# Designing a minibinder against a Pseudomonas HrpP protein

The target is a type III secretion system HrpP C-terminal domain-containing protein from Pseudomonas.

Target sequence: MFSQMFADDEQFPGHAAGSGEASRVTVELAMIGALTDQLMPRFSGVSQWPLQVALYVPRLGRIRARVQREHDAWGIELQAEQDTTARWLTGVRQCCQSRMVEILGHPVNLQVIDGTSTC

Starting binder sequence: QAEEERRRAEAARLAERAFEALKRLRRRRRERGELSESPASIARDAGFLLDFDIMRDFGILDVNAIRIVVEPN

Predicted complex (target, then binder):
């Protein structure tokens, strides 16, 4: 299952030619490969700015993400259709933003849009 | 209850390793001049980070359970 998501390194000498342990590709790299396979075909024809993505998560419903380039940062706006999901996002916003800044190596402005169309 | 907490703990360990792996992967790509700042590339990497947080907090061990769809503007 995960070994096929390791396409980035699966065919390289470091994983197959050197030892039988090359197939012990880490699970986290397999996860990244799986997400890349999901995303890359869908993004390859898109050059529009801002980029809009919907995530469908079990039990959390739909989370819409809008990614745009701001002057000083990457702007990411999240909008959840379910109230409980929106509350969770609001509660983790600062931690998520900090992790994105750390890992992306660039300022990120993460906002949770309270997606209440409660009118 | 106890099964859910064990699943969350496993998911948390997996997510932390995935955060570190992505950081290392991005650093390698930056050093090789392969890191893109296109909308797709940024959305992909930000999506990874959000997905890992979701998996950690909700005990999801199968990343393919999260479906991602690009929407038109």
């Amino acid at each position: 299952m995960f070994s096929q998501m390791f396409a980035d390194d699966e065919q390289f000498p470091g994983h197959a030619a050197g030892s039988g342990e090359a197939s012990r590709v880490t699970v986290e790299l397999a996860m990244i490969g799986a997400l890349t396979d999901q995303l890359m075909p869908r993004f390859s024809g898109v050059s529009q700015w801002p980029l809009q993505v919907a995530l469908y998560v079990p039990r959390l419903g739909r989370i819409r993400a809008r990614v745009q380039r701001e002057h000083d940062a990457w702007g990411i706006e999240l909008q959840a259709e379910q109230d409980t999901t929106a509350r969770w996002l609001t509660g983790v916003r600062q931690c998520c933003q900090s992790r994105m800044v750390e890992i992306l190596g660039h300022p990120v402005n993460l906002q949770v849009i309270d997606g209440t169309s409660t009118c | 209850q106890a099964e859910e907490e064990r699943r969350r703990a496993e998911a948390a360990r997996l997510a932390e390793r995935a955060f570190e792996a992505l950081k290392r992967l991005r650093r390698r790509r930056r050093e090789r001049g392969e890191l893109s700042e296109s909308p797709a590339s940024i959305a992909r990497d930000a999506g990874f980070l959000l997905d890992f947080d979701i998996m950690r907090d909700f005990g999801i061990l199968d990343v393919n359970a999260i479906r991602i769809v690009v929407e038109p503007n």

Every structure and binding effect described here is computed rather than measured.

## 1. Position 50

Q: The binder's L50, in its second helix, rests against the target's L78. Does L to N at position 50 leave binding unchanged?

A: No, predicted binding falls sharply, and the starting design remains the incumbent. No reliable bound structure emerges. A polar amide is probably a poor partner for a leucine side chain, which offers it no hydrogen bonds.

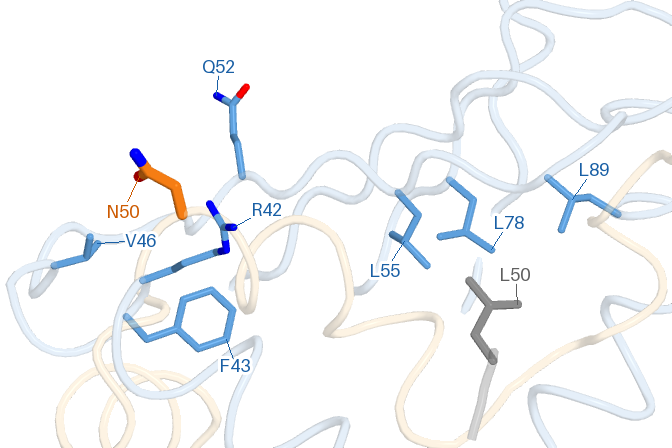
L to N at position 50, overlaid on the incumbent's pose, with the old side chain gray, the new one orange and target residues including L55 and L78 blue. The close-ups each come from a single predicted structure, whose polar contacts are dashed; the description keeps to bonds found in a majority of the models.

## 2. Positions 17 and 39

Q: The binder's R17 forms a salt bridge with target E28, while its P39 touches target W49 and L51. Could you tell me whether R to Y at position 17, with P to V at position 39, improves affinity?

A: No, predicted affinity drops steeply, and the binder cannot be placed with confidence. Either the lost charge pair or the loss of proline near the start of the second helix could be responsible.

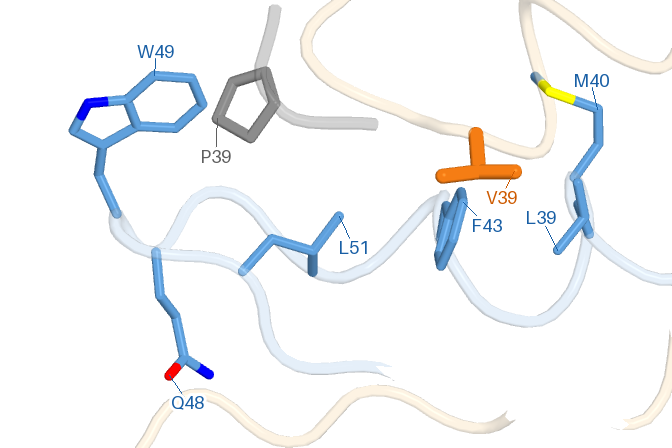
P to V at position 39, overlaid on the incumbent's pose near target W49 and L51.

## 3. Positions 21 and 67

Q: Binder A21 touches target E28, and binder R67 pairs its backbone with target Y56. How would you describe the impact of A to L at position 21 plus R to Y at position 67?

A: Strongly negative, the prediction says, with no dependable pose. Leucine may crowd the first helix against the target, or tyrosine may disturb the strand pairing, but their effects cannot be separated.

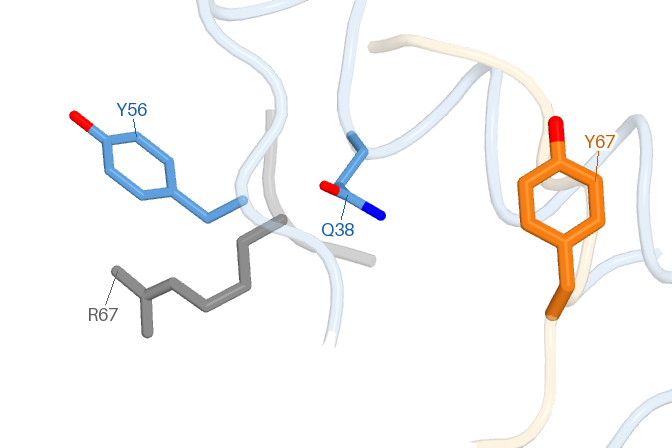
R to Y at position 67, overlaid on the incumbent's pose near target Q38 and Y56.

## 4. Position 43

Q: The binder's A43 nestles among target F43, L51 and V67. Does A to D at position 43 leave binding unchanged?

A: No, computed binding goes far down, and the arrangement of the complex becomes uncertain. Aspartate would likely have to shed water to enter this nonpolar pocket, with no opposite charge to compensate.

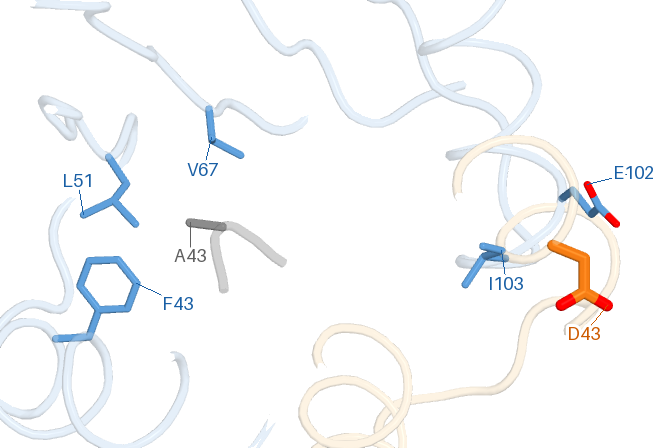
A to D at position 43, overlaid on the incumbent's pose near target F43, L51 and V67.

## 5. Positions 45 and 49

Q: Binder D45 touches target L104, and binder L49 meets target M100, I103 and L104. Would you tell me whether D to S at position 45, with L to F at position 49, improves affinity?

A: No, predicted affinity drops. S45 only grazes target L104, while F49 contacts target R99, M100 and I103. Binder R26 also loses its hydrogen bond to the backbone of target L104, so the pair may loosen the hold on the end of this target helix.

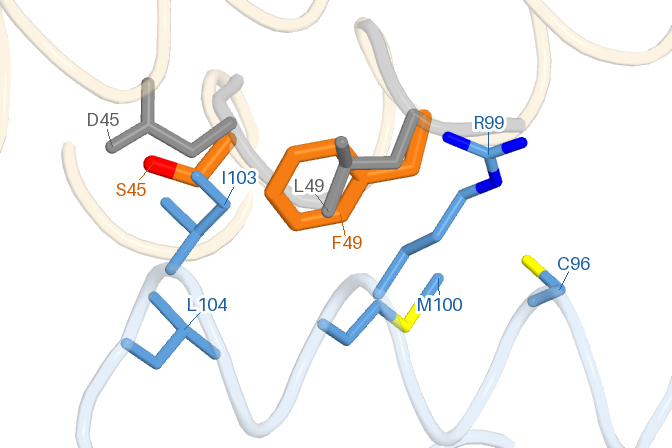
D to S at position 45 and L to F at position 49, with target R99, M100, I103 and L104.

## 6. Position 57

Q: Binder D57 lies against target W88 and hydrogen bonds to it. How would you describe the impact of D to W at position 57?

A: Negative, by the prediction. W57 touches target W88 and V92, but the hydrogen bond is gone. The added nonpolar surface apparently fails to repay that loss.

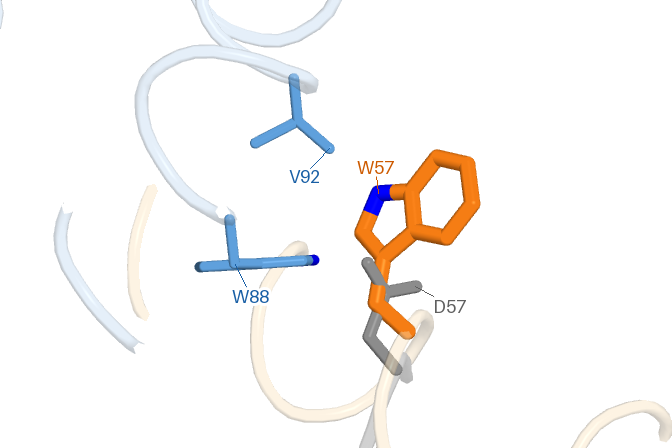
D to W at position 57, with target W88 and V92.

## 7. Positions 16 and 58

Q: Binder E16 has no lasting target contact, whereas binder F58 leans on target L60 and W88. Do E to S at position 16 and F to V at position 58 leave binding unchanged?

A: No, modelled binding goes down greatly, leaving no trustworthy pose. Valine may be too short to replace the ring, and both new residues favor helices less, so neither can be blamed alone.

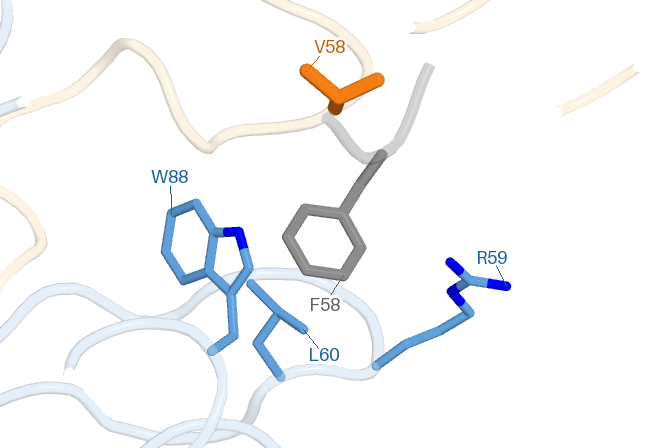
F to V at position 58, overlaid on the incumbent's pose near target L60 and W88.

## 8. Positions 19 and 23

Q: Binder F19 covers target R99 and I103, and binder K23 forms a salt bridge with target E102. May I ask whether F to Y at position 19, with K to E at position 23, improves affinity?

A: No, predicted affinity is much lower, and no convincing complex forms. Glutamate would plausibly repel target E102, and the tyrosine hydroxyl may carry its own cost.

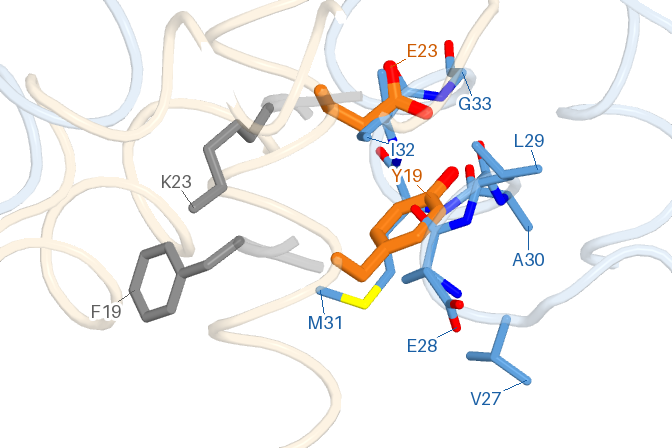
F to Y at position 19 and K to E at position 23, overlaid on the incumbent's pose, with target V27 through G33.

## 9. Position 19

Q: The incumbent still has F19 against target R99 and I103. What is the impact on binding of F to M at position 19 alone?

A: Severely negative, as computed, with the binder's placement unresolved. Methionine is also hydrophobic, which suggests that the flat, rigid shape of phenylalanine matters here.

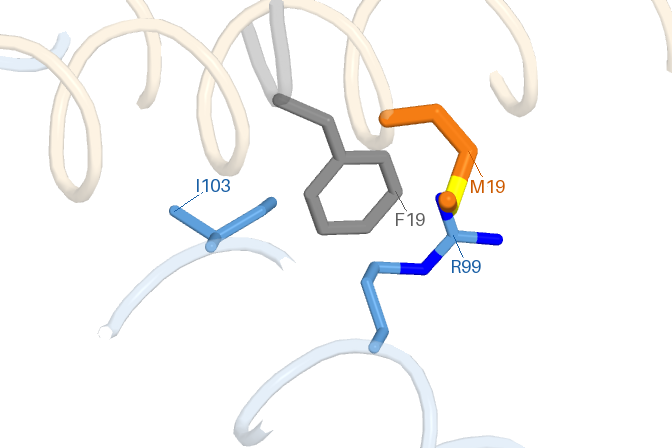
F to M at position 19, overlaid on the incumbent's pose near target R99 and I103.

## 10. Positions 44 and 73

Q: Binder R44 touches target L39, and binder N73 hydrogen bonds to target Q48. Do R to Y at position 44 and N to Q at position 73 leave binding unchanged?

A: Yes, predicted binding is about the same, so the incumbent stays. Y44 touches target L39, M40 and F43 and hydrogen bonds to the M40 backbone, while Q73 finds no regular partner. The gain and loss may cancel, or both may matter little.

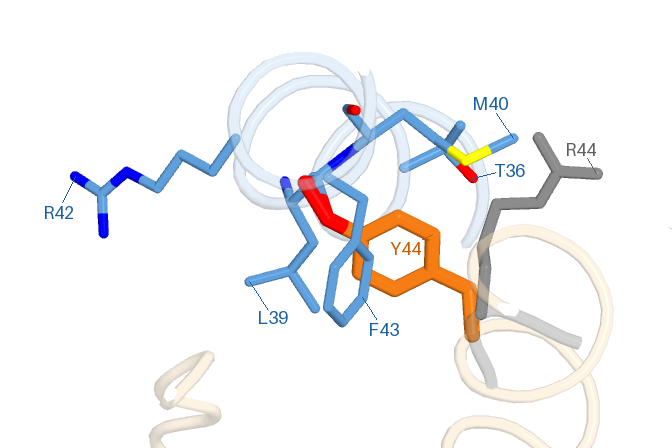
R to Y at position 44, with target L39, M40 and F43.

## 11. Position 53

Q: Binder D53, in the second helix, touches target C96 and forms a salt bridge with target R99. Could you tell me whether D to R at position 53 improves affinity?

A: Yes, predicted affinity improves, and this design becomes the incumbent. R53 gives up the salt bridge but lies along target W88, V92 and C96. Binder R56 also no longer sits close to the similarly charged target R99. Packing by arginine's long chain and reduced repulsion may together outweigh the lost charge pair.

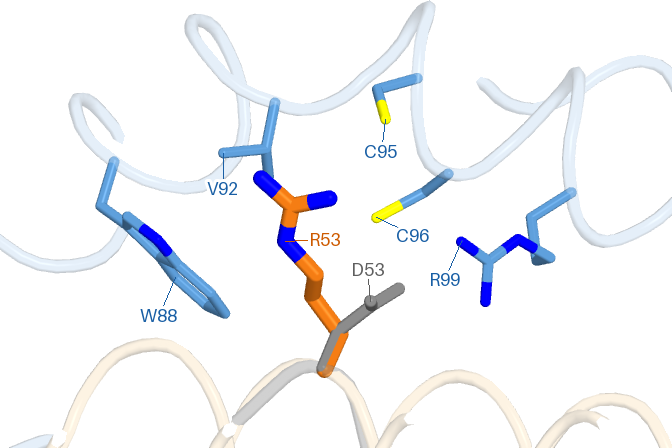
D to R at position 53, with target W88, V92, C96 and R99.

## 12. Position 54

Q: Binder I54 fits against target V57 and W88. How would you describe the impact of I to M at position 54?

A: Negative, in the computed comparison. M54 keeps both partners and adds target L60, but binder L49 and L50 lose touch with target L104 and L55, respectively. Despite some gains elsewhere, flexible methionine may seat the helix less well than branched isoleucine.

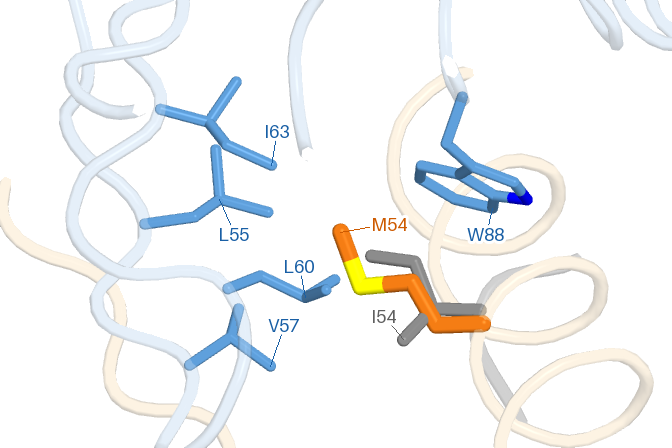
I to M at position 54, with target V57, L60 and W88.

## 13. Positions 51 and 70

Q: Binder D51 brushes target L35 and L55, while V70, on the binder's strand, meets target R42 and F43. Do D to E at position 51 and V to I at position 70 leave binding unchanged?

A: Yes, modelled binding is essentially unchanged, and neither substitution is kept. E51 skims target L55, and I70 contacts target L39, F43 and L51. These conservative changes seem merely to trade contacts.

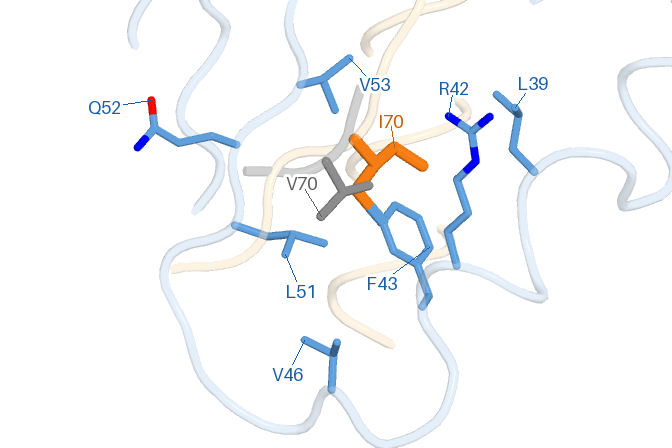
V to I at position 70, with target L39, R42, F43 and L51.

## 14. Positions 14 and 16

Q: In the incumbent's first helix, L14 touches target V27 and M31, and E16 now forms a salt bridge with target R99. Would you say whether L to M at position 14, with E to L at position 16, improves affinity?

A: No, predicted affinity drops. M14 retains only target V27, and L16 makes no consistent contact. Losing the salt bridge, the contact with target M31, or both could explain it.

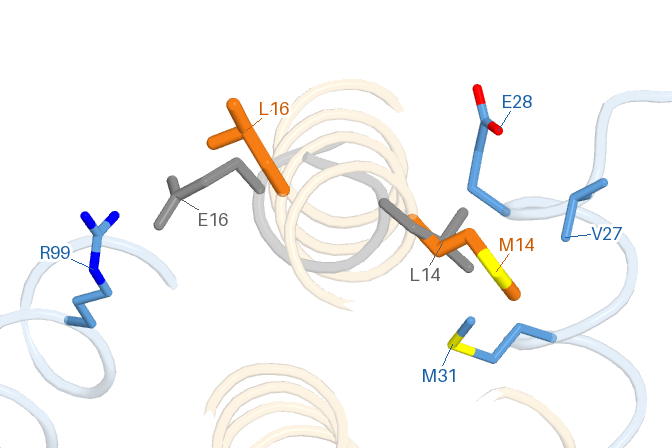
L to M at position 14 and E to L at position 16, with target V27, M31 and R99.

## 15. Positions 40 and 47

Q: In the binder's second helix, A40 touches target F43, and G47 has no regular partner. How would you describe the impact of A to L at position 40 plus G to I at position 47?

A: Strongly positive, the prediction says, and this design becomes the incumbent. L40 reaches target F43, V46 and W49, while I47 meets target V53. The larger side chains probably fill vacant hydrophobic space, and replacing glycine may steady the helix. Their separate contributions are unknown.

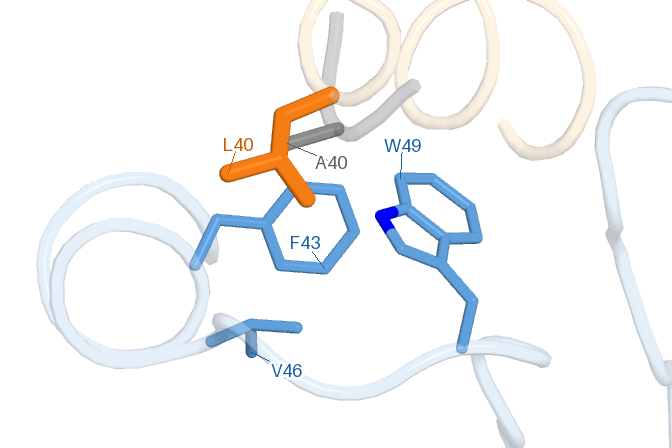
A to L at position 40, with target F43, V46 and W49.

## 16. Positions 37 and 63

Q: In the binder's loops, E37 grazes target H106, and V63 contacts target M31 and L35. Do E to D at position 37 and V to P at position 63 leave binding unchanged?

A: Yes, computed binding is roughly level, and the incumbent stands. D37 hydrogen bonds to target H106, while P63 keeps only target M31. An added polar contact may offset the reduced packing.

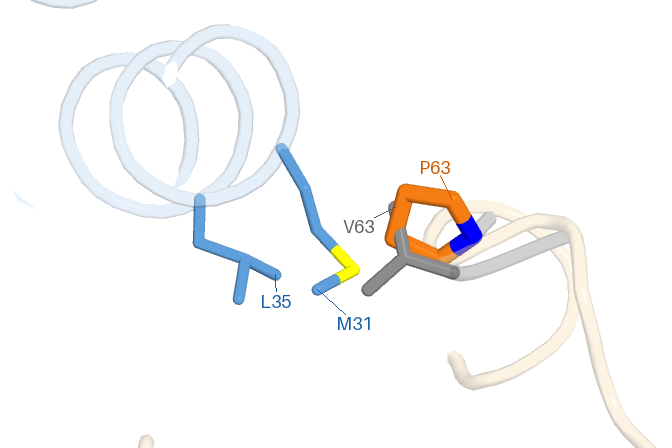
V to P at position 63, with target M31 and L35.

## 17. Position 73

Q: The binder's terminal N73 now hydrogen bonds to target Q52 and the backbone of target P50. Could you tell me whether N to W at position 73 improves affinity?

A: No, predicted affinity drops. W73 spreads over target Q48, W49, P50 and Q52 but makes neither hydrogen bond. As at position 57, bulk seems a poor exchange for specific polar contacts.

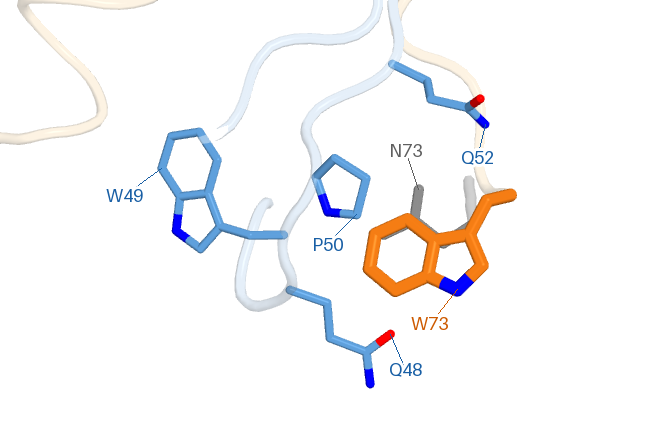
N to W at position 73, with target Q48, W49, P50 and Q52.

## What the target wants

Design 15 is the best overall and is predicted to bind far better than the start. It carries A to L at position 40, G to I at position 47 and D to R at position 53.

Final binder sequence: QAEEERRRAEAARLAERAFEALKRLRRRRRERGELSESPLSIARDAIFLLDFRIMRDFGILDVNAIRIVVEPN

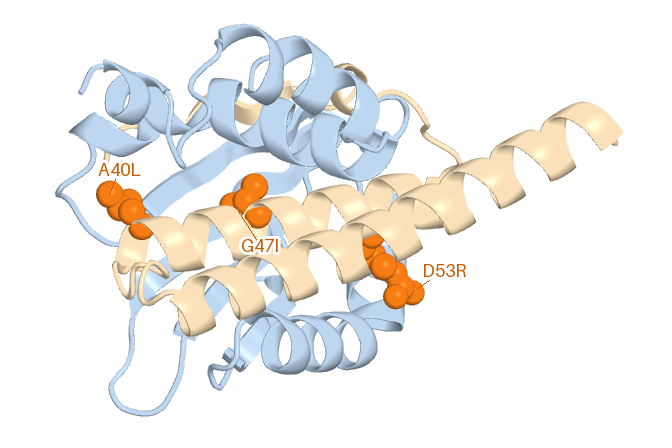
The final complex, with the target pale blue, the binder pale orange and side chains that differ from the start as orange spheres.

The predictions favor a binder whose second helix presents a broad hydrophobic face: L40 and I47 together, a small nonpolar A43, then L49, L50, branched I54 and aromatic F58. At position 53, they prefer a long arginine to aspartate. The first helix contributes the F19 ring and salt bridges from E16, R17 and K23, although those charges are never tested alone.

Polar contacts complete the modelled interface. Binder R67, V69 and E71 pair their backbones with a target strand, while binder D57 and N73 supply hydrogen bonds. The predictions argue against tryptophan at 57 or 73, methionine at 19 or 54, and polar or charged side chains at the nonpolar positions 43 and 50. Added bulk appears to pay when it fills hydrophobic space without giving up a side chain's hydrogen bonds.